Side-chain changes in a minibinder against an Actinomycetes DUF4440 domain-containing protein

A tryptophan in a loop near the C terminus marks the binding site on this DUF4440 domain-containing protein from Actinomycetes. The site also takes in a helix and several strands bearing nonpolar side chains.

Target sequence: MTFLPETGYVPTDEDRASLDAWFAAYDAHSAKRDIQAMADLAVFPLNLVSDDSAGNGRSAQWDREQYVGTMTHVMGEGPQDITFDSTRTPVFLSPAMAVVFTDSTMTANGESTQLRYADILVKRDGKWAFQTMIQGGWGDNL

The 73-residue minibinder met this surface mainly through its helices 1 and 2.

Starting binder sequence: EEVLDDPFDLYRYIQRQFGRRLPLMGLFPIAKAMFGDAPVELAGLTVDVDGDEVVVRDRDDPDNEVRARLRRR

Modelled complex:
């Protein structure tokens, strides 16, 4: 049964395939730790949304320099055997806008961590890009 | 005593020692602390460096503190 036909956009097979292909490309860049290539797949200013340890919602906007600097810290010094096994659940709001939930298992040095986060993807000139990154629990650092 | 090589080691160490699930982006403040910008705050904890050790302390319970050695060079 479809979601609610009169209340929302129903993605086509082409819509879903384009987003799947985009994430495959993003994941390939991420696996190589090619942070400049990853940054090419985002809109700047990039929105960040999280919550802090006091239970308050926090947000920020990053320019490309902040994104690259932060991702270099996050990804630049990790073990070479780190892997991600990710499942993405997109909800299309229009042909050019989707909210995508990611459930991922990160494995490093034989140990695994379960992660959940979301992103807002938008099209710009026919190309998908991150517009907002949504991840709980790190708002003390926004 | 555990020796920590990289930010992912510290990330997992914190999760084990405090029983907390950290976000992936928690690696950002952890990396900052390990590479010269300590102390940092993350998930209600303070992450600091004291010589060749990282010191992680519960912000609301300063006696709840753990230490681990950092690999040097």
């Amino acid at each position: 049964m479809t979601f609610l036909p009169e209340t929302g956009y129903v993605p086509t097979d082409e819509d879903r395939a384009s987003l799947d292909a985009w994430f495959a490309a993003y994941d390939a860049h991420s696996a190589k730790r090619d942070i400049q290539a990853m940054a090419d797949l985002a809109v700047f200013p990039l929105n960040l949304v999280s919550d802090d340890s006091a239970g308050n919602g926090r947000s920020a906007q990053w320019d490309r320099e902040q994104y690259v600097g932060t991702m270099t810290h996050v990804m630049g010094e990790g073990p070479q055997d780190i892997t991600f096994d990710s499942t993405r659940t997109p909800v299309f709001l229009s042909p050019a806008m989707a909210v995508v939930f990611t459930d991922s298992t990160m494995t490093a040095n034989g140990e695994s961590t379960q992660l959940r986060y979301a992103d807002i993807l938008v099209k710009r000139d026919g190309k998908w890009a991150f517009q907002t990154m949504i991840q709980g629990g790190w708002g003390d650092n926004l | 005593e555990e020796v920590l090589d990289d930010p992912f080691d510290l990330y997992r160490y914190i999760q084990r020692q405090f029983g907390r699930r950290l976000p992936l982006m928690g690696l950002f403040p952890i990396a900052k602390a390990m590479f010269g910008d300590a102390p940092v705050e993350l998930a209600g904890l303070t992450v600091d460096v004291d010589g060749d050790e990282v010191v992680v302390r519960d912000r609301d319970d300063p006696d709840n503190e753990v230490r681990a050695r950092l690999r040097r060079r």

All structures and shifts in binding described here were computed, and none was measured. Each trial was compared with the parent, the best design up to that point. Changes always refer to the binder, and the residues they contacted belong to the target.

(1) R12F replaced a helix 1 arginine that formed a salt bridge with target E111. The change was predicted to boost binding greatly and was carried forward. F12 lay against target M106, E111, S112 and T113, suggesting that covering this strand surface with a nonpolar group was worth more than an exposed charge pair.

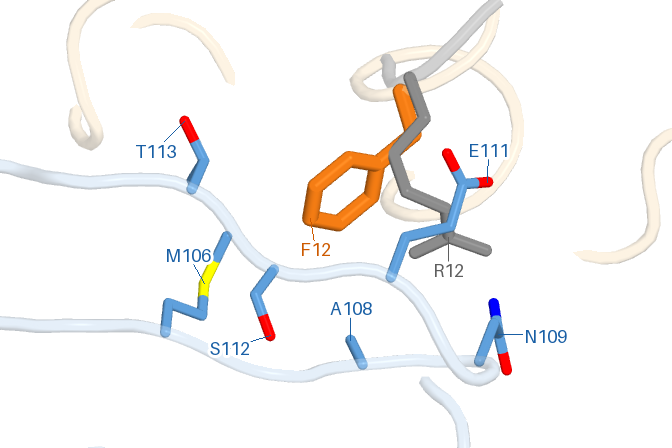
R12F beside target M106, E111 and T113, with the old side chain gray, the new one orange and target residues blue. Throughout, dashed lines are the polar contacts of just the one model drawn; the text follows the consensus of the predictions, so the two can differ.

(2) Y11V shortened a helix 1 residue that rested on target M106. The variant came out behind in the prediction and was dropped. V11 made no lasting contact, probably because valine could not reach as far as the ring.

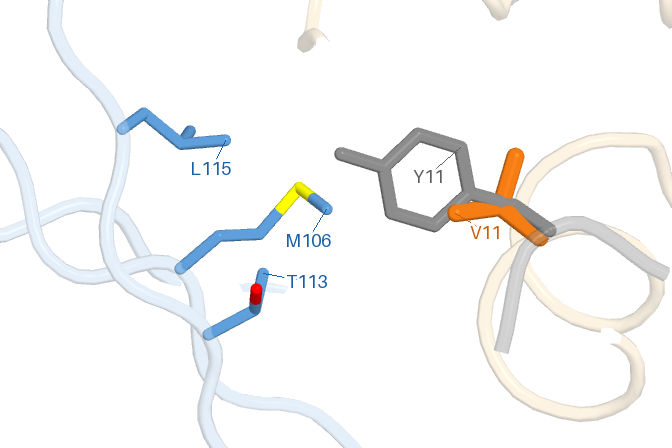
Y11V near target M106, T113 and L115.

(3) M25L altered a helix 2 methionine that contacted target Y117, M133, Q135 and W138. Predicted binding was about the same, and the parent was kept. Leucine gave up Y117 but retained the others, including a backbone hydrogen bond to Q135, which apparently sufficed.

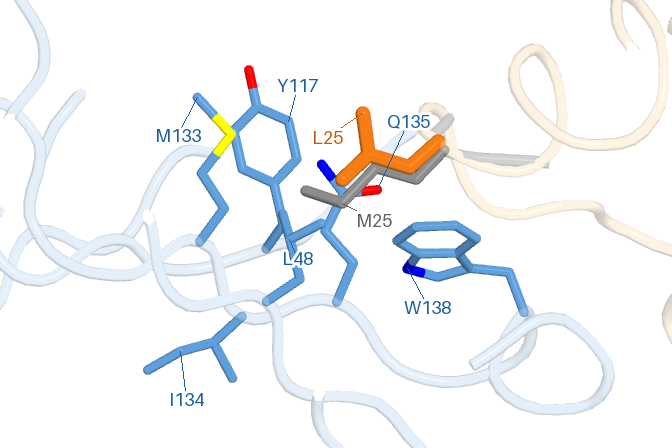
M25L among target Y117, M133, Q135 and W138.

(4) F8L+F28D+F35V removed aromatic rings from helices 1 and 2. F8 had touched target V74, I82, M106 and A108; F28 had nestled among W62, T70, M71, V74, M133 and W138; and F35 had met H73 and E77. By the model, the variant was less likely to bind, and it was set aside. L8 kept nonpolar contacts, V35 lost its hold, and D28 reached only T70 and H73, hydrogen-bonding to the latter. Aspartate plausibly suited the hydrophobic patch poorly, although its effect was not isolated.

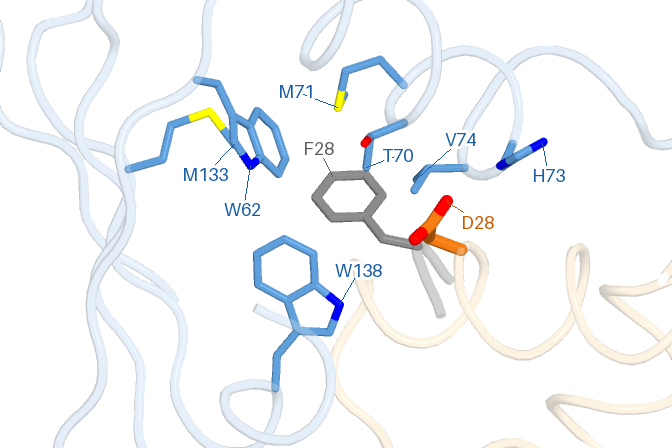
F28D with target W62, T70, H73 and W138.

(5) F12L+L24F+A43E changed F12, which covered target M106 and E111 to T113; helix 2 residue L24, which contacted F84, L115 and Y117; and loop residue A43, which grazed G137. The prediction showed little difference, so the parent stayed. F24 kept the same partners, while L12 and E43 made only light contact. Each change may have been tolerated, or their effects may have cancelled.

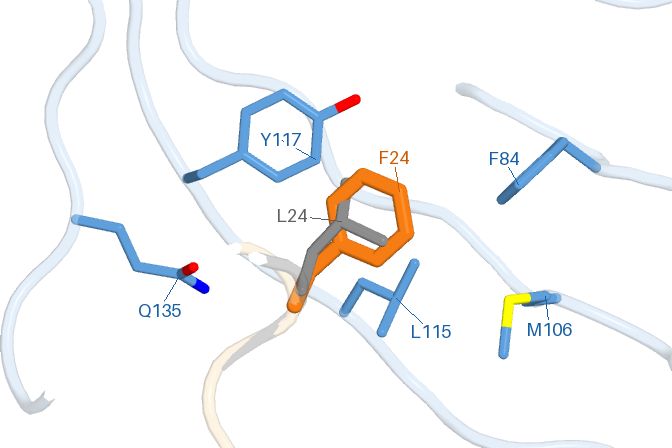
L24F against target F84, L115 and Y117.

(6) L42V trimmed a strand 1 leucine that leaned on target W138. The variant came out level in the prediction and was not adopted. V42 had no stable contact, implying that this approach to the tryptophan contributed little.

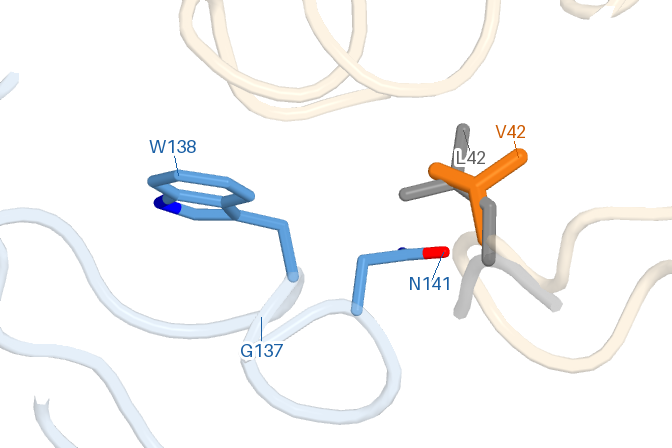
L42V near target G137, W138 and N141.

(7) P23Q+A31L+A43R replaced the loop proline lying on target Q135 and G137, a helix 2 alanine facing H73 and V74, and the alanine near G137. This combination was predicted to bind far worse and was discarded. It could not be placed reliably on the target, so contacts offered no explanation. Loss of proline's rigidity and crowding by larger side chains were both possible causes.

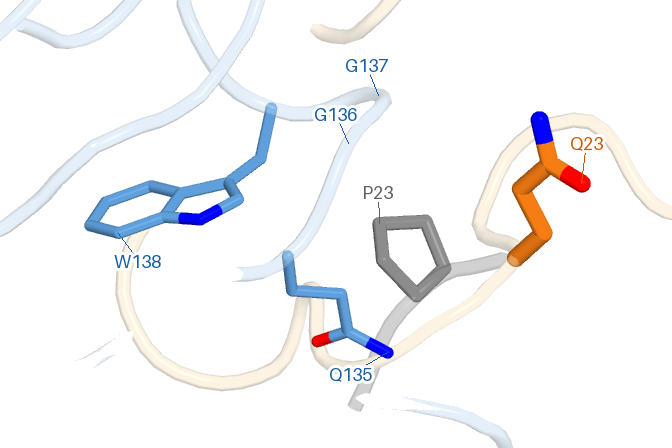
P23Q, with the variant laid onto the parent's pose, beside target Q135 to W138.

(8) L24M exchanged the leucine seated against target F84, L115 and Y117. Modelled binding hardly moved, and the parent stood. M24 lost F84 but kept the rest, along with the backbone hydrogen bond to target Q135. Together with trial 5, this suggested room for several large nonpolar side chains.

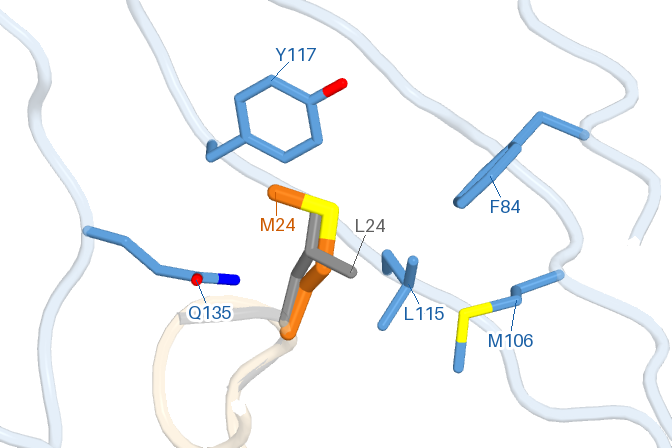
L24M with target F84, L115, Y117 and Q135.

(9) F8D+F35N+R59Q changed F8, on the target's V74, I82 and M106 patch; F35, beside H73 and E77; and loop residue R59, which hydrogen-bonded to S53 and paired with D140. The variant fell far behind in the prediction and was rejected. No dependable binding arrangement emerged. A charge facing the nonpolar patch was a likely liability, but the other changes could also have contributed.

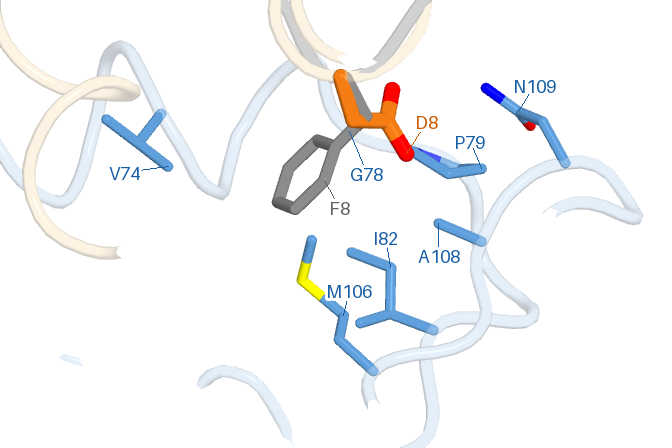
F8D, with the variant laid onto the parent's pose, near target V74, I82 and M106.

(10) M25L+K32P+E41H combined the change of trial 3 with replacement of K32, a helix 2 residue without persistent contact, and E41, a strand 1 residue touching target D140 and N141. The set was predicted to diminish binding and was not kept. L25 lost Y117 and M133, P32 met H73, and H41 preserved the glutamate's contacts. Since M25L alone had been neutral, helix distortion by proline was a reasonable but unproven cause.

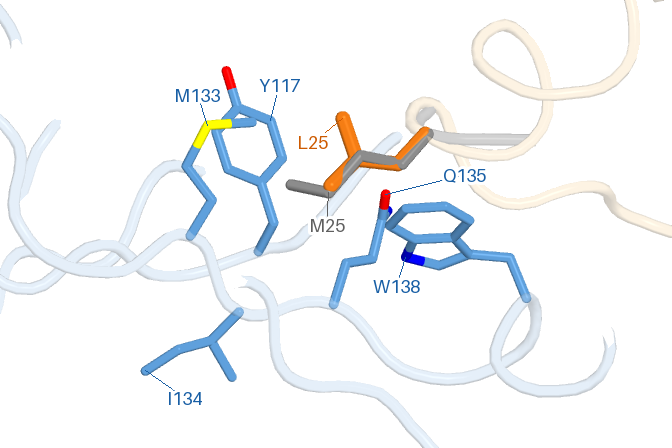
M25L beside target Y117, M133, Q135 and W138.

(11) E41K reversed the charge of the residue lying against target D140 and sharing a backbone hydrogen bond with N141. Predicted binding was essentially unaltered, leaving the parent in place. K41 lost the D140 contact but kept the backbone bond, which presumably depended little on the side chain.

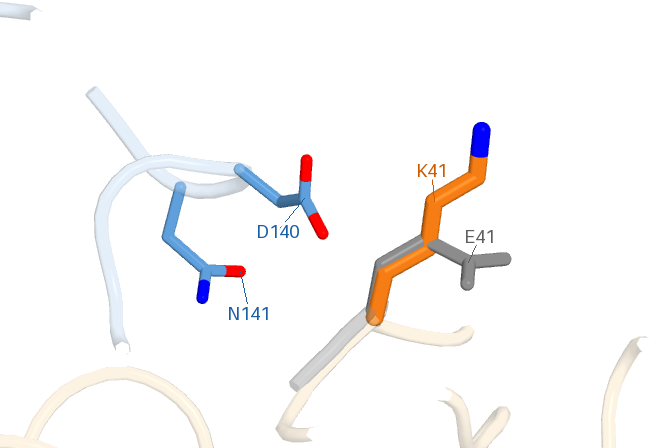
E41K next to target D140 and N141.

(12) V40Q put an amide on a strand 1 position that only brushed target N141. The model rated the variant about as likely to bind as the parent, which was retained. Q40 hydrogen-bonded to N141, but binder E41 lost its bond to that residue, so gains and losses may have balanced.

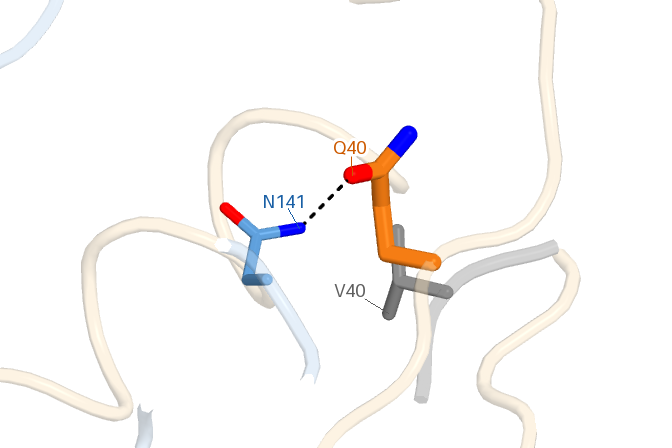
V40Q next to target N141.

(13) G26Y added a ring to helix 2 where glycine had lightly touched target W138. The variant was far less likely to bind, by the model, and was dropped. The binder sat differently on the target, with Y26 against V74. The original arrangement probably had no space for so bulky a residue.

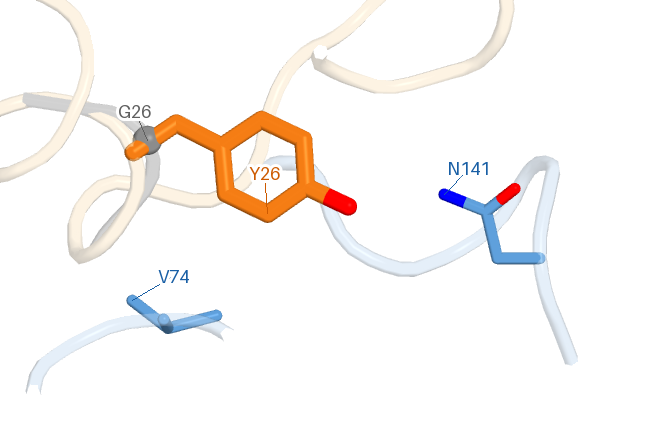
G26Y, with the parent laid onto the variant's pose, near target V74 and N141.

(14) D6T+F12R+F28I replaced a loop aspartate hydrogen-bonded to target N109, the ring covering M106 and T113, and the ring between W62, M71 and W138. Binding was predicted to be much worse, and the parent remained. T6 made only glancing contacts, R12 regained the E111 salt bridge without the packing, and I28 lost M71, V74 and M133. Trial 1 pointed to the arginine as one cause, to which the smaller residue at 28 may have added.

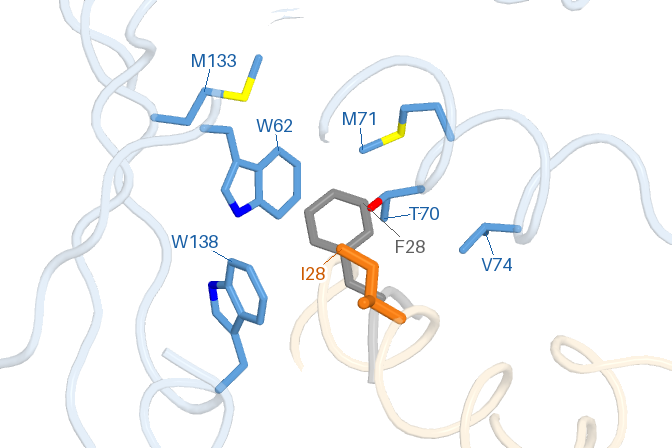
F28I among target W62, M71, M133 and W138.

(15) R21S+G26A+L42V changed a loop arginine hydrogen-bonded to the backbone of target Q114, plus the glycine and leucine adjoining W138. The variant came out ahead in the prediction and became the parent. S21 had no steady partner, A26 grazed W138 and V42 grazed D140, while binder F12 gained target A108 and binder P23 gained W138. Alanine may have stabilized helix 2, but the contacts did not clearly explain the gain, and only the neutral L42V had been tried alone.

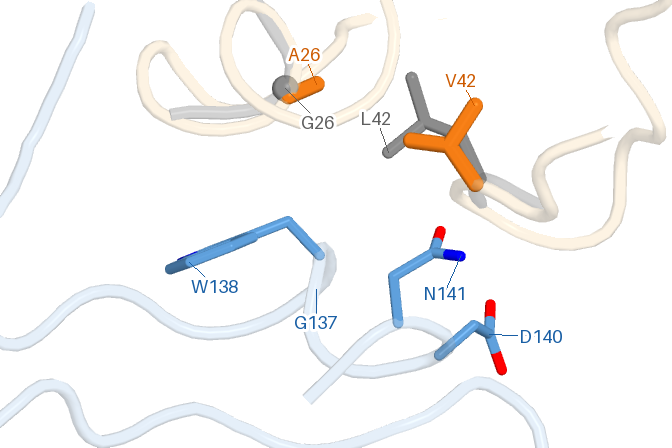
L42V and G26A near target G137, W138, D140 and N141.

(16) D6T altered the loop aspartate, which in this parent only skimmed target P79 and Q80. The prediction was about even, and the change was not adopted. T6 barely reached target E77, consistent with a peripheral position.

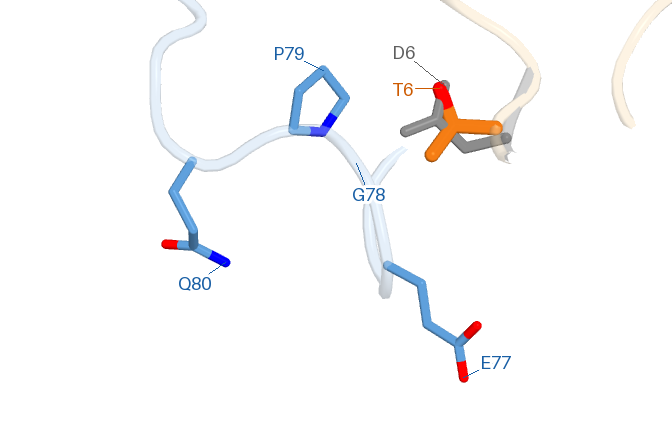
D6T near target E77, P79 and Q80.

The best design overall carried R12F+R21S+G26A+L42V and was predicted to bind far better than the start, with a confidently modelled interface.

Final binder sequence: EEVLDDPFDLYFYIQRQFGRSLPLMALFPIAKAMFGDAPVEVAGLTVDVDGDEVVVRDRDDPDNEVRARLRRR

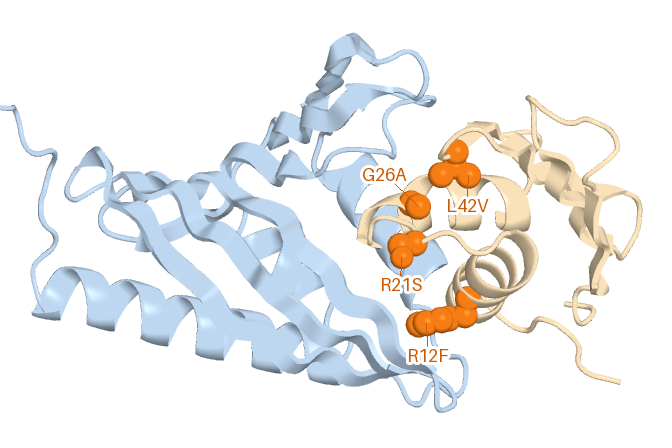
The final complex, with the target pale blue, the binder pale orange and side chains differing from the start as orange spheres.

The predictions favored a largely nonpolar interface. On binder helix 1, this meant aromatic F8, Y11 and F12 around target M106, with leucine possibly acceptable at 12. On helix 2, it meant a large hydrophobe at 24 against target L115 and Y117, methionine or leucine at 25, backbone hydrogen bonds from both to target Q135, and F28 among target W62, M71, M133 and W138. Binder position 26 was best kept to glycine or alanine, whereas 6 and 40 to 42 tolerated the single changes tried. The predictions disfavored arginine at 12, valine at 11 and a bulky ring at 26. On the weaker evidence of combined changes, they also argued for keeping binder P23, A31 and F35, and for avoiding charge at 8 or 28 and proline at 32.